# Designing a nanobody against an Archaeoglobus TetR-family regulator

The target is a TetR-family transcriptional regulatory protein from Archaeoglobus.

Target sequence: MTDQSVRIIEAALRLYMKKPPHEVSIEEIAREAKVSKSLIFYHFESKQKLLEEAVMHAFRKMMEEFNPRSVEEVVDYGIGFIAERREFIEFMMYALSQVRIEELERMFGEALEKVASLFEGCRHPRETAIALMAMLDGLSIYSLYFDLGKLEKYREIAMEFVESRRVRA

Starting nanobody, numbered sequentially along the chain: QVQLVESGGGLVQAGGSLRLSCAASGITISINAMGWYRQAPGKERELVAGISVSGDKTYYADSVKGRFTISRDNAKNTVYLQMNSLKPEDTAVYYCAAKFPFFSEPDYWGQGTQVTVSS

Here is the predicted structure of the unmutated complex.
Amino acid sequence: MTDQSVRIIEAALRLYMKKPPHEVSIEEIAREAKVSKSLIFYHFESKQKLLEEAVMHAFRKMMEEFNPRSVEEVVDYGIGFIAERREFIEFMMYALSQVRIEELERMFGEALEKVASLFEGCRHPRETAIALMAMLDGLSIYSLYFDLGKLEKYREIAMEFVESRRVRA
Amino acid sequence: QVQLVESGGGLVQAGGSLRLSCAASGITISINAMGWYRQAPGKERELVAGISVSGDKTYYADSVKGRFTISRDNAKNTVYLQMNSLKPEDTAVYYCAAKFPFFSEPDYWGQGTQVTVSS
Repeated sequence: MTDQSVRIIEAALRLYMKKPPHEVSIEEIAREAKVSKSLIFYHFESKQKLLEEAVMHAFRKMMEEFNPRSVEEVVDYGIGFIAERREFIEFMMYALSQVRIEELERMFGEALEKVASLFEGCRHPRETAIALMAMLDGLSIYSLYFDLGKLEKYREIAMEFVESRRVRA
Repeated sequence: QVQLVESGGGLVQAGGSLRLSCAASGITISINAMGWYRQAPGKERELVAGISVSGDKTYYADSVKGRFTISRDNAKNTVYLQMNSLKPEDTAVYYCAAKFPFFSEPDYWGQGTQVTVSS
């Protein structure tokens, strides 16, 4: 991706986290990125394509940064988003409905590959990893509808779940 | 509110060492890439060291590589910069910064701590 493309994507992402993406206009993105509308369409076929590319860019950058070495890091990462990045969770719920299913399969598969290796000492390690990820994703979704209270309780529950899956000597 | 508070700066003679700390409150650093920037008088702010969310990848400016080490302690919500073999040209205000991974620029900045290296 070019520096201009990245600048446009980042501008779009900043706006997508402030209001529903369907309410964000190309004009607003152009103003935010300090580029013309024609430059945006030179790099992206449509507003919808820009949204898809922005989602994929965000995911790639996050995966580049997140290489957990323990289950605790996975749990703390998930809880951190619930605590700090409600706007990102809202954006992702919308964005995932806008991306092709095969891209979603690749995204979640890459995330699973990073996490699953941490479960070698657990019963059904791949399935246990998926269950933990589902728990954290579900808590993220529910945080939009419920006051979850003290997130430390959920951190403890997640860690107890994983410990219960360990194979004992 | 989000605050990044630097400490550990001061006056040190050339060849000496300092360890900067950045204590975060109002955010958890566990979802952020973290960085140390510096700004010398009359110069633009520059990235000195960066550390990924998981801590497995680090960046260092060429001018400090081999002398400075960035680290993070998520349990203490704190980032460190160990500065060894300090030189007068390292004199600057040092800023801690937090960056959400898919943005090029930091979201949050500390107020800075002065480091002065004397000959």

All structures and binding outcomes here are computed predictions, and none has been measured experimentally.

## Trial 1: D107E

True or false: the D107E variant and the starting design are predicted to bind about equally?

Prediction: False; the variant binds better. In the binder's CDR3, both aspartate and glutamate form a salt bridge with target R85, so the contacts alone do not explain the gain. Glutamate's extra methylene may let the charges meet with less strain. This variant becomes the parent, the design on which further replacements are made.

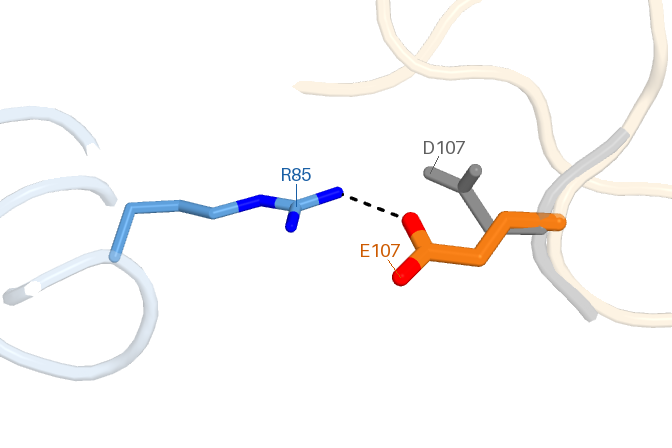
D107E beside target R85, with the old side chain in gray, the new one in orange and the target in blue. The close-ups each come from a single predicted structure, whose polar contacts are dashed; the discussion ignores those that don't recur across predictions.

## Trial 2: S104W

In which direction, if any, does S104W move predicted binding?

Prediction: Sharply downward. Binder S104 in CDR3 hydrogen-bonds to target E10 through its backbone and side chain. Tryptophan only rests against E10, and neighboring binder F103 loses its own contact with that glutamate. A bulky ring seems a poor substitute for a small polar group here. The parent keeps S104.

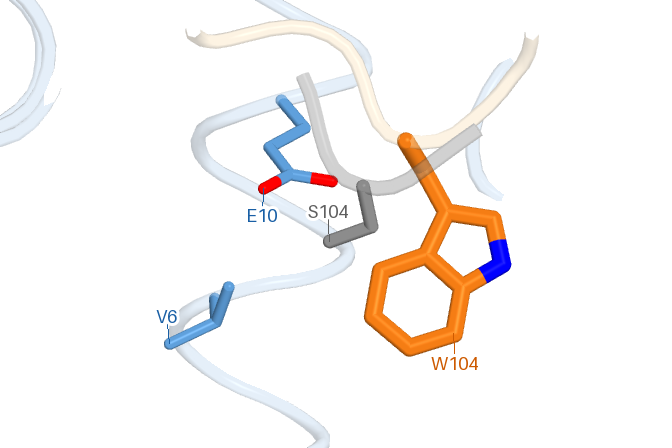
S104W with target V6 and E10.

## Trial 3: G26K

Does G26K improve predicted binding?

Prediction: No, it stays about the same. Binder G26 in CDR1 only grazes target E84, and lysine finds no lasting partner on the target. A positive charge apparently adds little when it stays unpaired. The replacement is not kept.

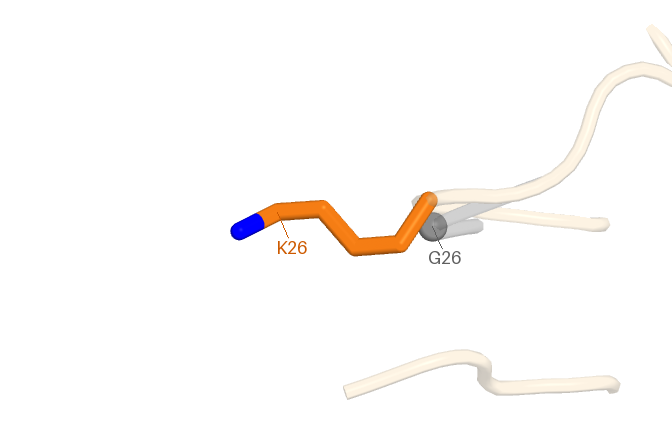
G26K, with no target residue near enough to be drawn.

## Trial 4: T28R+S30L

The T28R+S30L variant is expected to bind about as well as the parent. True or false?

Prediction: False; it binds better. In the binder's CDR1, R28 preserves threonine's backbone hydrogen bond and packing with target E84, and its long, positive side chain adds a salt bridge to that residue. Binder S30 scarcely reaches target D76 and Y77, whereas the larger leucine settles against D76. Either replacement could contribute, and both are carried into the new parent.

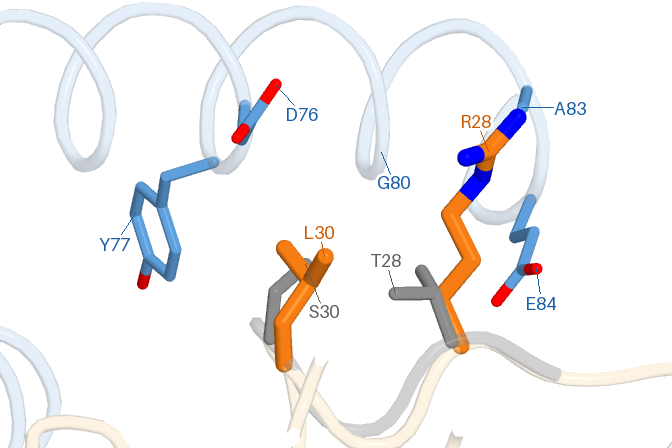
T28R+S30L with target D76, Y77, G80, A83 and E84.

## Trial 5: F100L

Which way, if at all, does modelled binding shift with F100L?

Prediction: Upward; binding improves. Binder F100 in CDR3 lies against target F81, R85 and F88. Leucine keeps F81 and R85 but gives up F88, while binder I31 gains contact with target E84 and binder P101 with target K61. The smaller hydrophobic side chain may let the surrounding loops sit closer. L100 joins the parent.

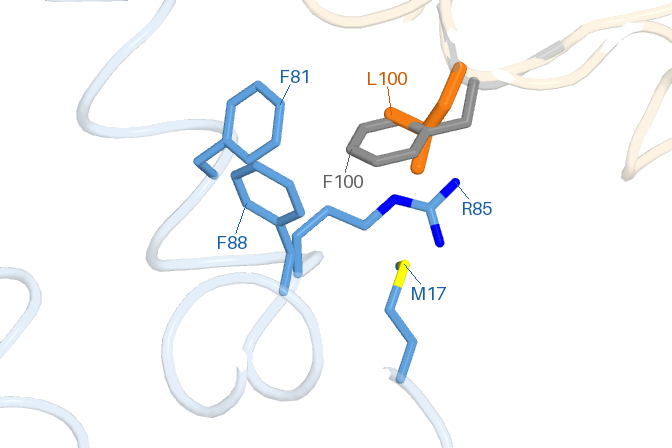
F100L with target M17, F81, R85 and F88.

## Trial 6: S54N+S104D

Is S54N+S104D expected to strengthen binding?

Prediction: No, the variant binds worse. In the binder's CDR2, N54 retains the contacts with target N67 and adds a hydrogen bond to E73, but loses serine's backbone bonds to E65 and R69 and its packing on F66. Binder D104 keeps the backbone bond to target E10 but trades the side-chain bond for a close approach of negative charges. Either change could be costly, and neither is kept.

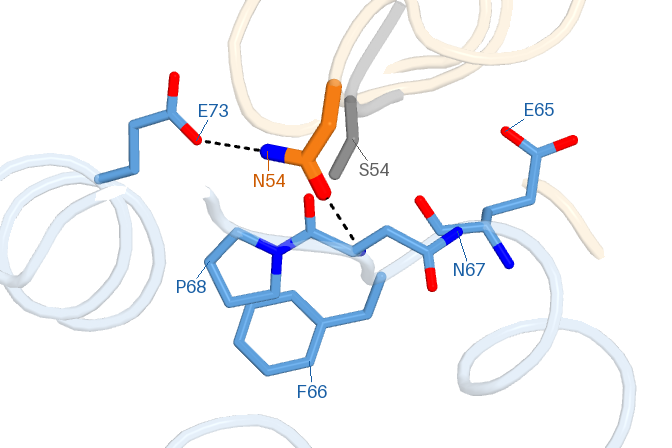
S54N with target E65, F66, N67, P68 and E73.

## Trial 7: I31Y

True or false: I31Y leaves predicted binding roughly where it is?

Prediction: False; the variant binds far worse. Binder I31 in CDR1 nestles against target Y77, G80, F81 and E84, where the glycine leaves room on the helix surface. Tyrosine may be too large for that space, but the variant cannot be placed reliably on the target, so its contacts are unknown. I31 stays.

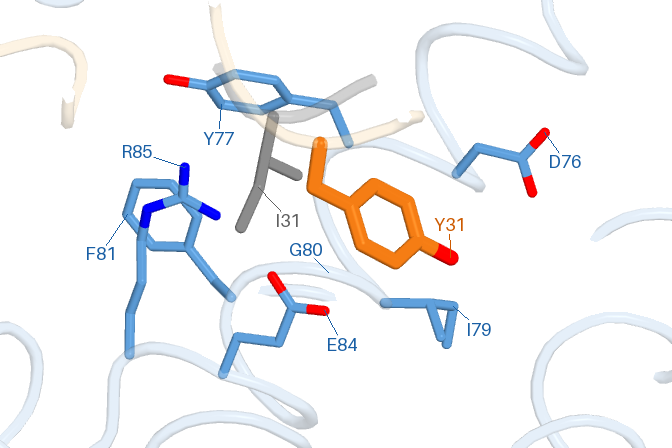
I31Y with target residues including Y77, G80, F81 and E84.

## Trial 8: G26V

Does computed binding rise, fall or hold with G26V?

Prediction: It falls steeply. Valine, like glycine, hardly touches target E84. Nearby, however, binder R28 loses its backbone hydrogen bond and salt bridge to E84, and binder I31 loses contact with it too. Since lysine is tolerated at position 26, the trouble may be valine's branching next to the backbone, which could reshape CDR1. The parent retains G26.

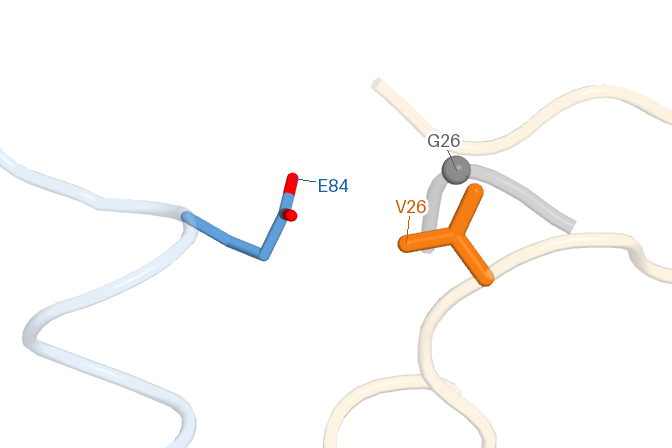
G26V with target E84.

## Trial 9: R28T

Does R28T give better predicted binding than the parent?

Prediction: No, binding is worse. Restoring the binder's threonine preserves the backbone hydrogen bond and packing with target E84 but removes the salt bridge and the contact with target G80. Because binder L30 remains in place, this trial isolates a benefit from arginine, plausibly its charge pairing. R28 stays.

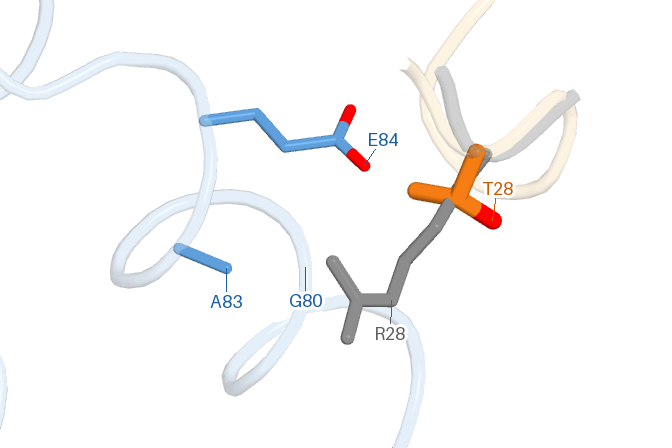
R28T with target G80, A83 and E84.

## Trial 10: R28D+Y108R

R28D+Y108R and the parent are predicted to bind about equally. True or false?

Prediction: False; the variant binds much worse. Binder D28 loses arginine's hold on target E84 and G80 and touches A83 instead. In CDR3, binder Y108 only skims target R85, while R108 forms a salt bridge with E84 but brings its positive charge close to R85. Binder S52 and S54 also lose contacts with target E65. Charge repulsion could be at work with either replacement, and both are discarded.

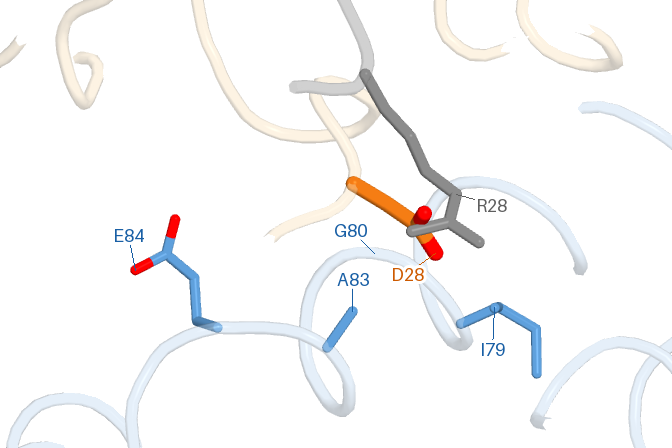
R28D with target I79, G80, A83 and E84.

## Trial 11: E107D

What is the direction of any predicted change in binding with E107D?

Prediction: Downward, by a large margin. Binder D107 still forms the salt bridge with target R85, and binder N32 gains a hydrogen bond there. Over in CDR2, binder S54 loses its contacts with target F66 and R69, and binder D56 its packing against target N67. The shorter acid may reach R85 only by shifting the nanobody, which would fit trial 1. E107 is retained.

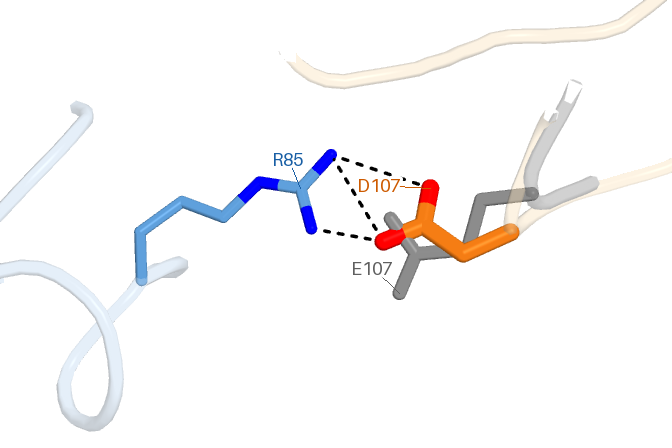
E107D with target R85.

## Trial 12: V53W

Is the nanobody predicted to bind better with V53W?

Prediction: No, it binds far worse. Binder V53 in CDR2 fits against target E65 and Y77, with a backbone hydrogen bond to E65. Tryptophan also reaches target F66, P68 and E73, but binder R28 loses its hydrogen bond, packing and salt bridge with target E84. The large ring seems to gain local contact at the cost of displacing CDR1. The parent keeps V53.

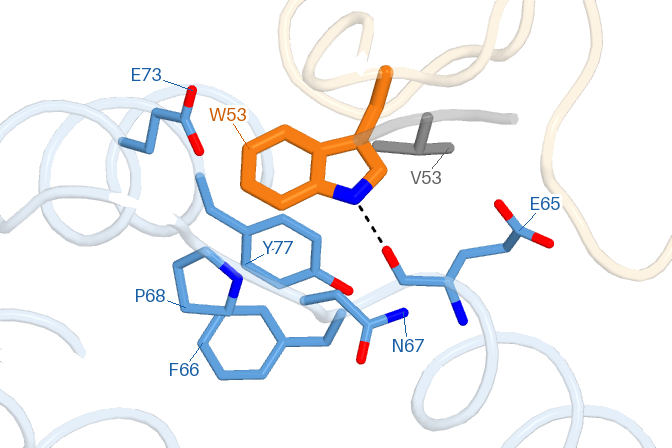
V53W with target E65, F66, N67, P68, E73 and Y77.

## Trial 13: S52N

True or false: the S52N variant roughly matches the parent in modelled binding?

Prediction: True, they bind about equally. Serine and asparagine both lean on target E65 from the binder's CDR2. Binder S54 loses contact with target F66, and binder P101 with target M62, at no evident cost. Either small polar side chain seems to suit the position, and the parent keeps S52.

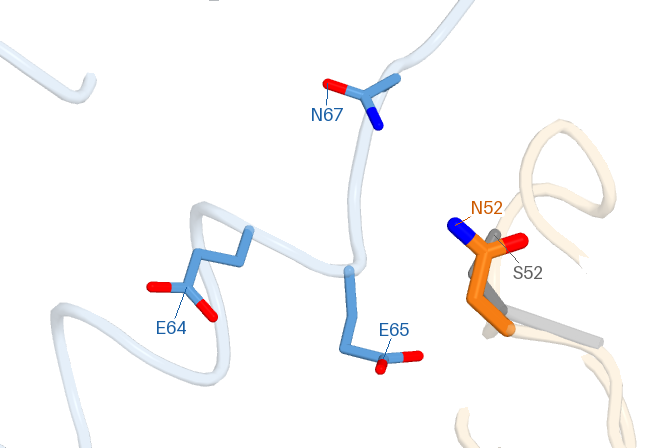
S52N with target E64, E65 and N67.

## Trial 14: S54Y

Which way, if either, does S54Y move expected binding?

Prediction: Downward; binding deteriorates. Binder Y54 spreads across target E65, F66, N67, P68, E73 and Y77 and keeps the backbone bond to R69. It gives up serine's hydrogen bonds to the backbone of target E65 and N67, and binder I31, S52 and P101 lose some packing. Broader contact apparently cannot make up for serine's close polar fit. S54 stays.

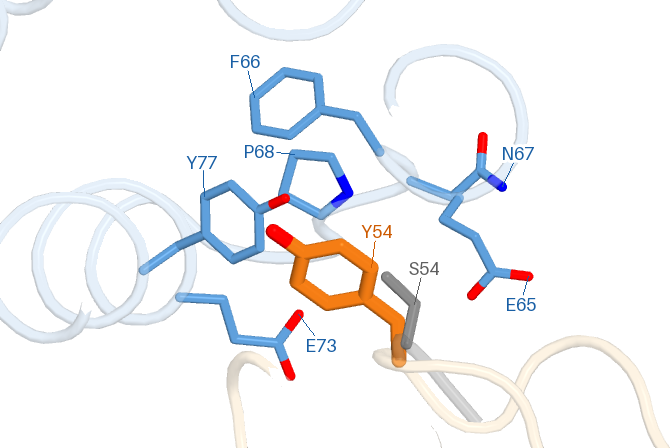
S54Y with target E65, F66, N67, P68, E73 and Y77.

## Trial 15: G26I

Does G26I raise computed binding?

Prediction: No, it lowers it greatly. Isoleucine, like glycine, makes only glancing contact with target E84. Binder R28 loses its salt bridge to E84, and binder S54 its contacts with target F66 and R69. Isoleucine shares valine's beta branch, which lysine lacks, supporting the inference that such branching distorts CDR1. G26 is retained.

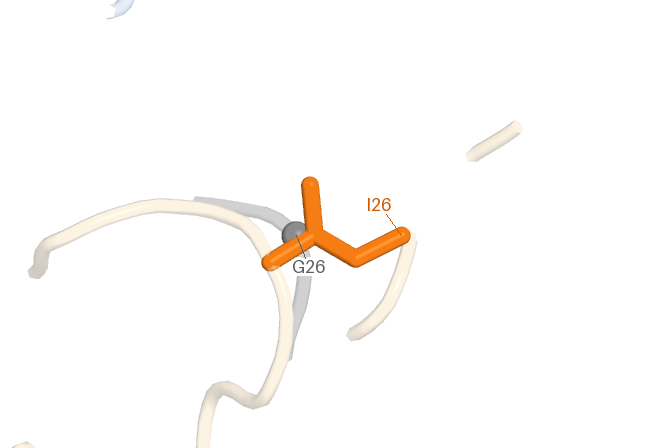
G26I, with no target residue close enough to appear.

## Trial 16: G26S+F103P

G26S+F103P makes little difference to predicted binding. True or false?

Prediction: False; the variant binds far worse. In the parent, G26 is at the fringe of the interface, while F103 in CDR3 presses against target E10, L13, R14 and M17. Proline would remove that aromatic surface and constrain the loop. However, the variant yields no dependable bound structure, and the loss cannot be assigned to either replacement alone. Neither is carried forward.

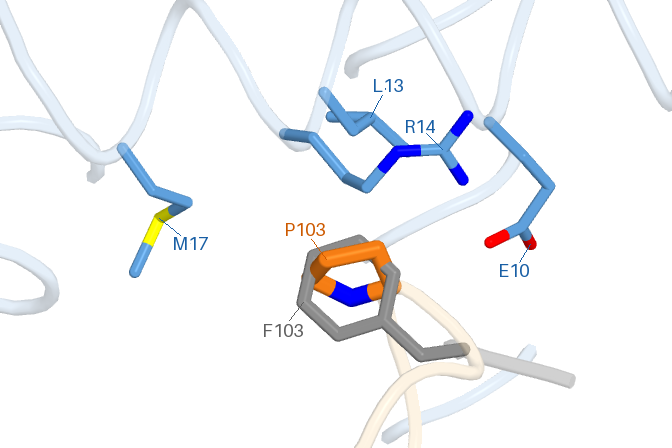
F103P with target E10, L13, R14 and M17.

## Trial 17: V53N

With V53N, does modelled binding go up, go down or stay level?

Prediction: It goes far down. Binder V53 offers a compact nonpolar surface to target E65 and Y77. Asparagine is similar in size but polar, and its contacts are unknown because the variant's placement is uncertain. Together with V53W, this suggests that the site needs both small size and hydrophobic character. V53 remains.

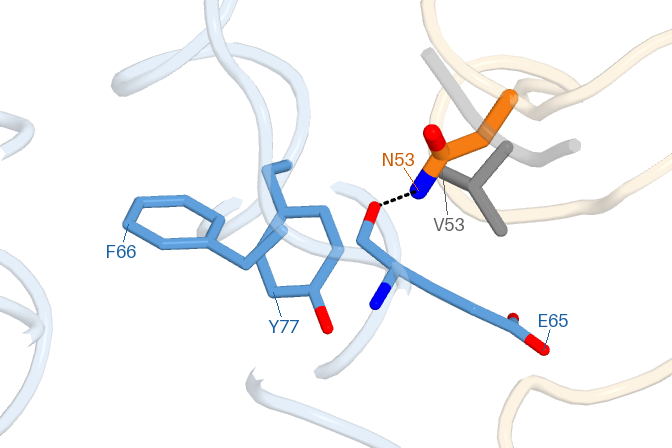
V53N with target E65, F66 and Y77.

## Trial 18: I27V

Is I27V predicted to make a better binder?

Prediction: No, binding stays about the same. In the parent's CDR1, I27 only brushes target E84, and valine does likewise. Trimming a methylene from this lightly engaged side chain seems to matter little. The parent is unchanged.

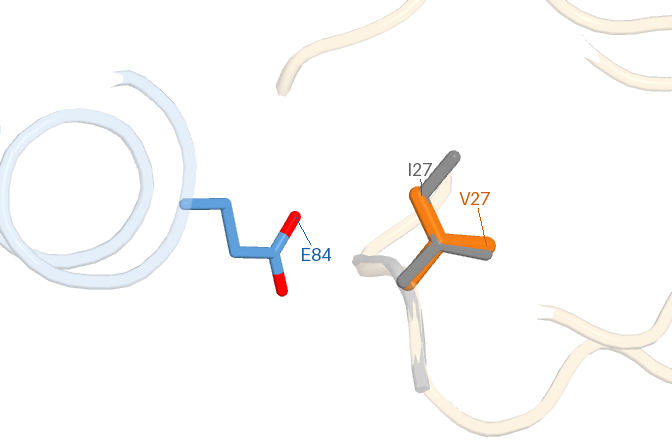
I27V with target E84.

## What this target wants from a binder

The best design carries T28R+S30L+F100L+D107E. It is predicted to bind far better than the starting nanobody, and its interface is modelled with confidence.

Final sequence: QVQLVESGGGLVQAGGSLRLSCAASGIRILINAMGWYRQAPGKERELVAGISVSGDKTYYADSVKGRFTISRDNAKNTVYLQMNSLKPEDTAVYYCAAKLPFFSEPEYWGQGTQVTVSS

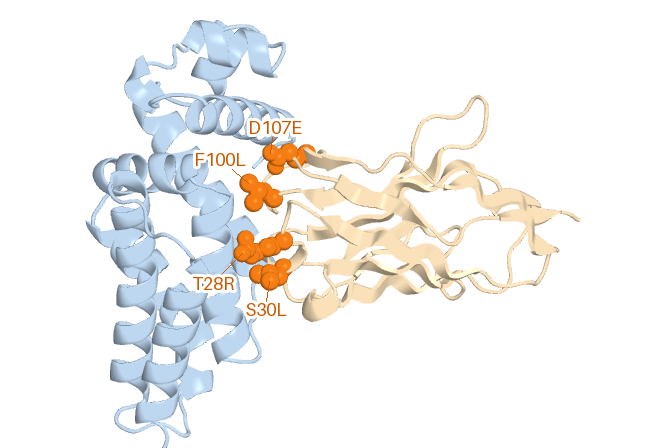
The whole final complex, with the target in pale blue, the binder in pale orange and the side chains that differ from the start as orange spheres.

The predictions favor long, oppositely charged partners for the target's neighboring E84 and R85: arginine at binder position 28 and glutamate at 107. Nearby, they favor moderately sized hydrophobic side chains, with binder I31 against target Y77, G80 and F81, and binder L100 against target F81 and R85. Binder L30 touches target D76, though its separate value is untested.

In CDR2, the predictions favor a compact nonpolar valine at 53 against target E65 and Y77, and a serine at 54 that hydrogen-bonds to target E65, N67 and R69. In CDR3, binder P101, F102 and F103 cover a helical surface that includes target L13, M17, K61 and M62, although none is varied on its own. Beside them, the small, neutral hydroxyl side chain of binder S104 suits target E10.

The predictions disfavor beta-branched residues at binder position 26, large aromatic rings at 31, 53, 54 and 104, and polar asparagine at 53. Like charges near target E10, E84 or R85 also look risky, though that evidence comes only from paired replacements. Above all, they favor side chains that let all three binder loops stay engaged, since added contact at one position can come with losses elsewhere.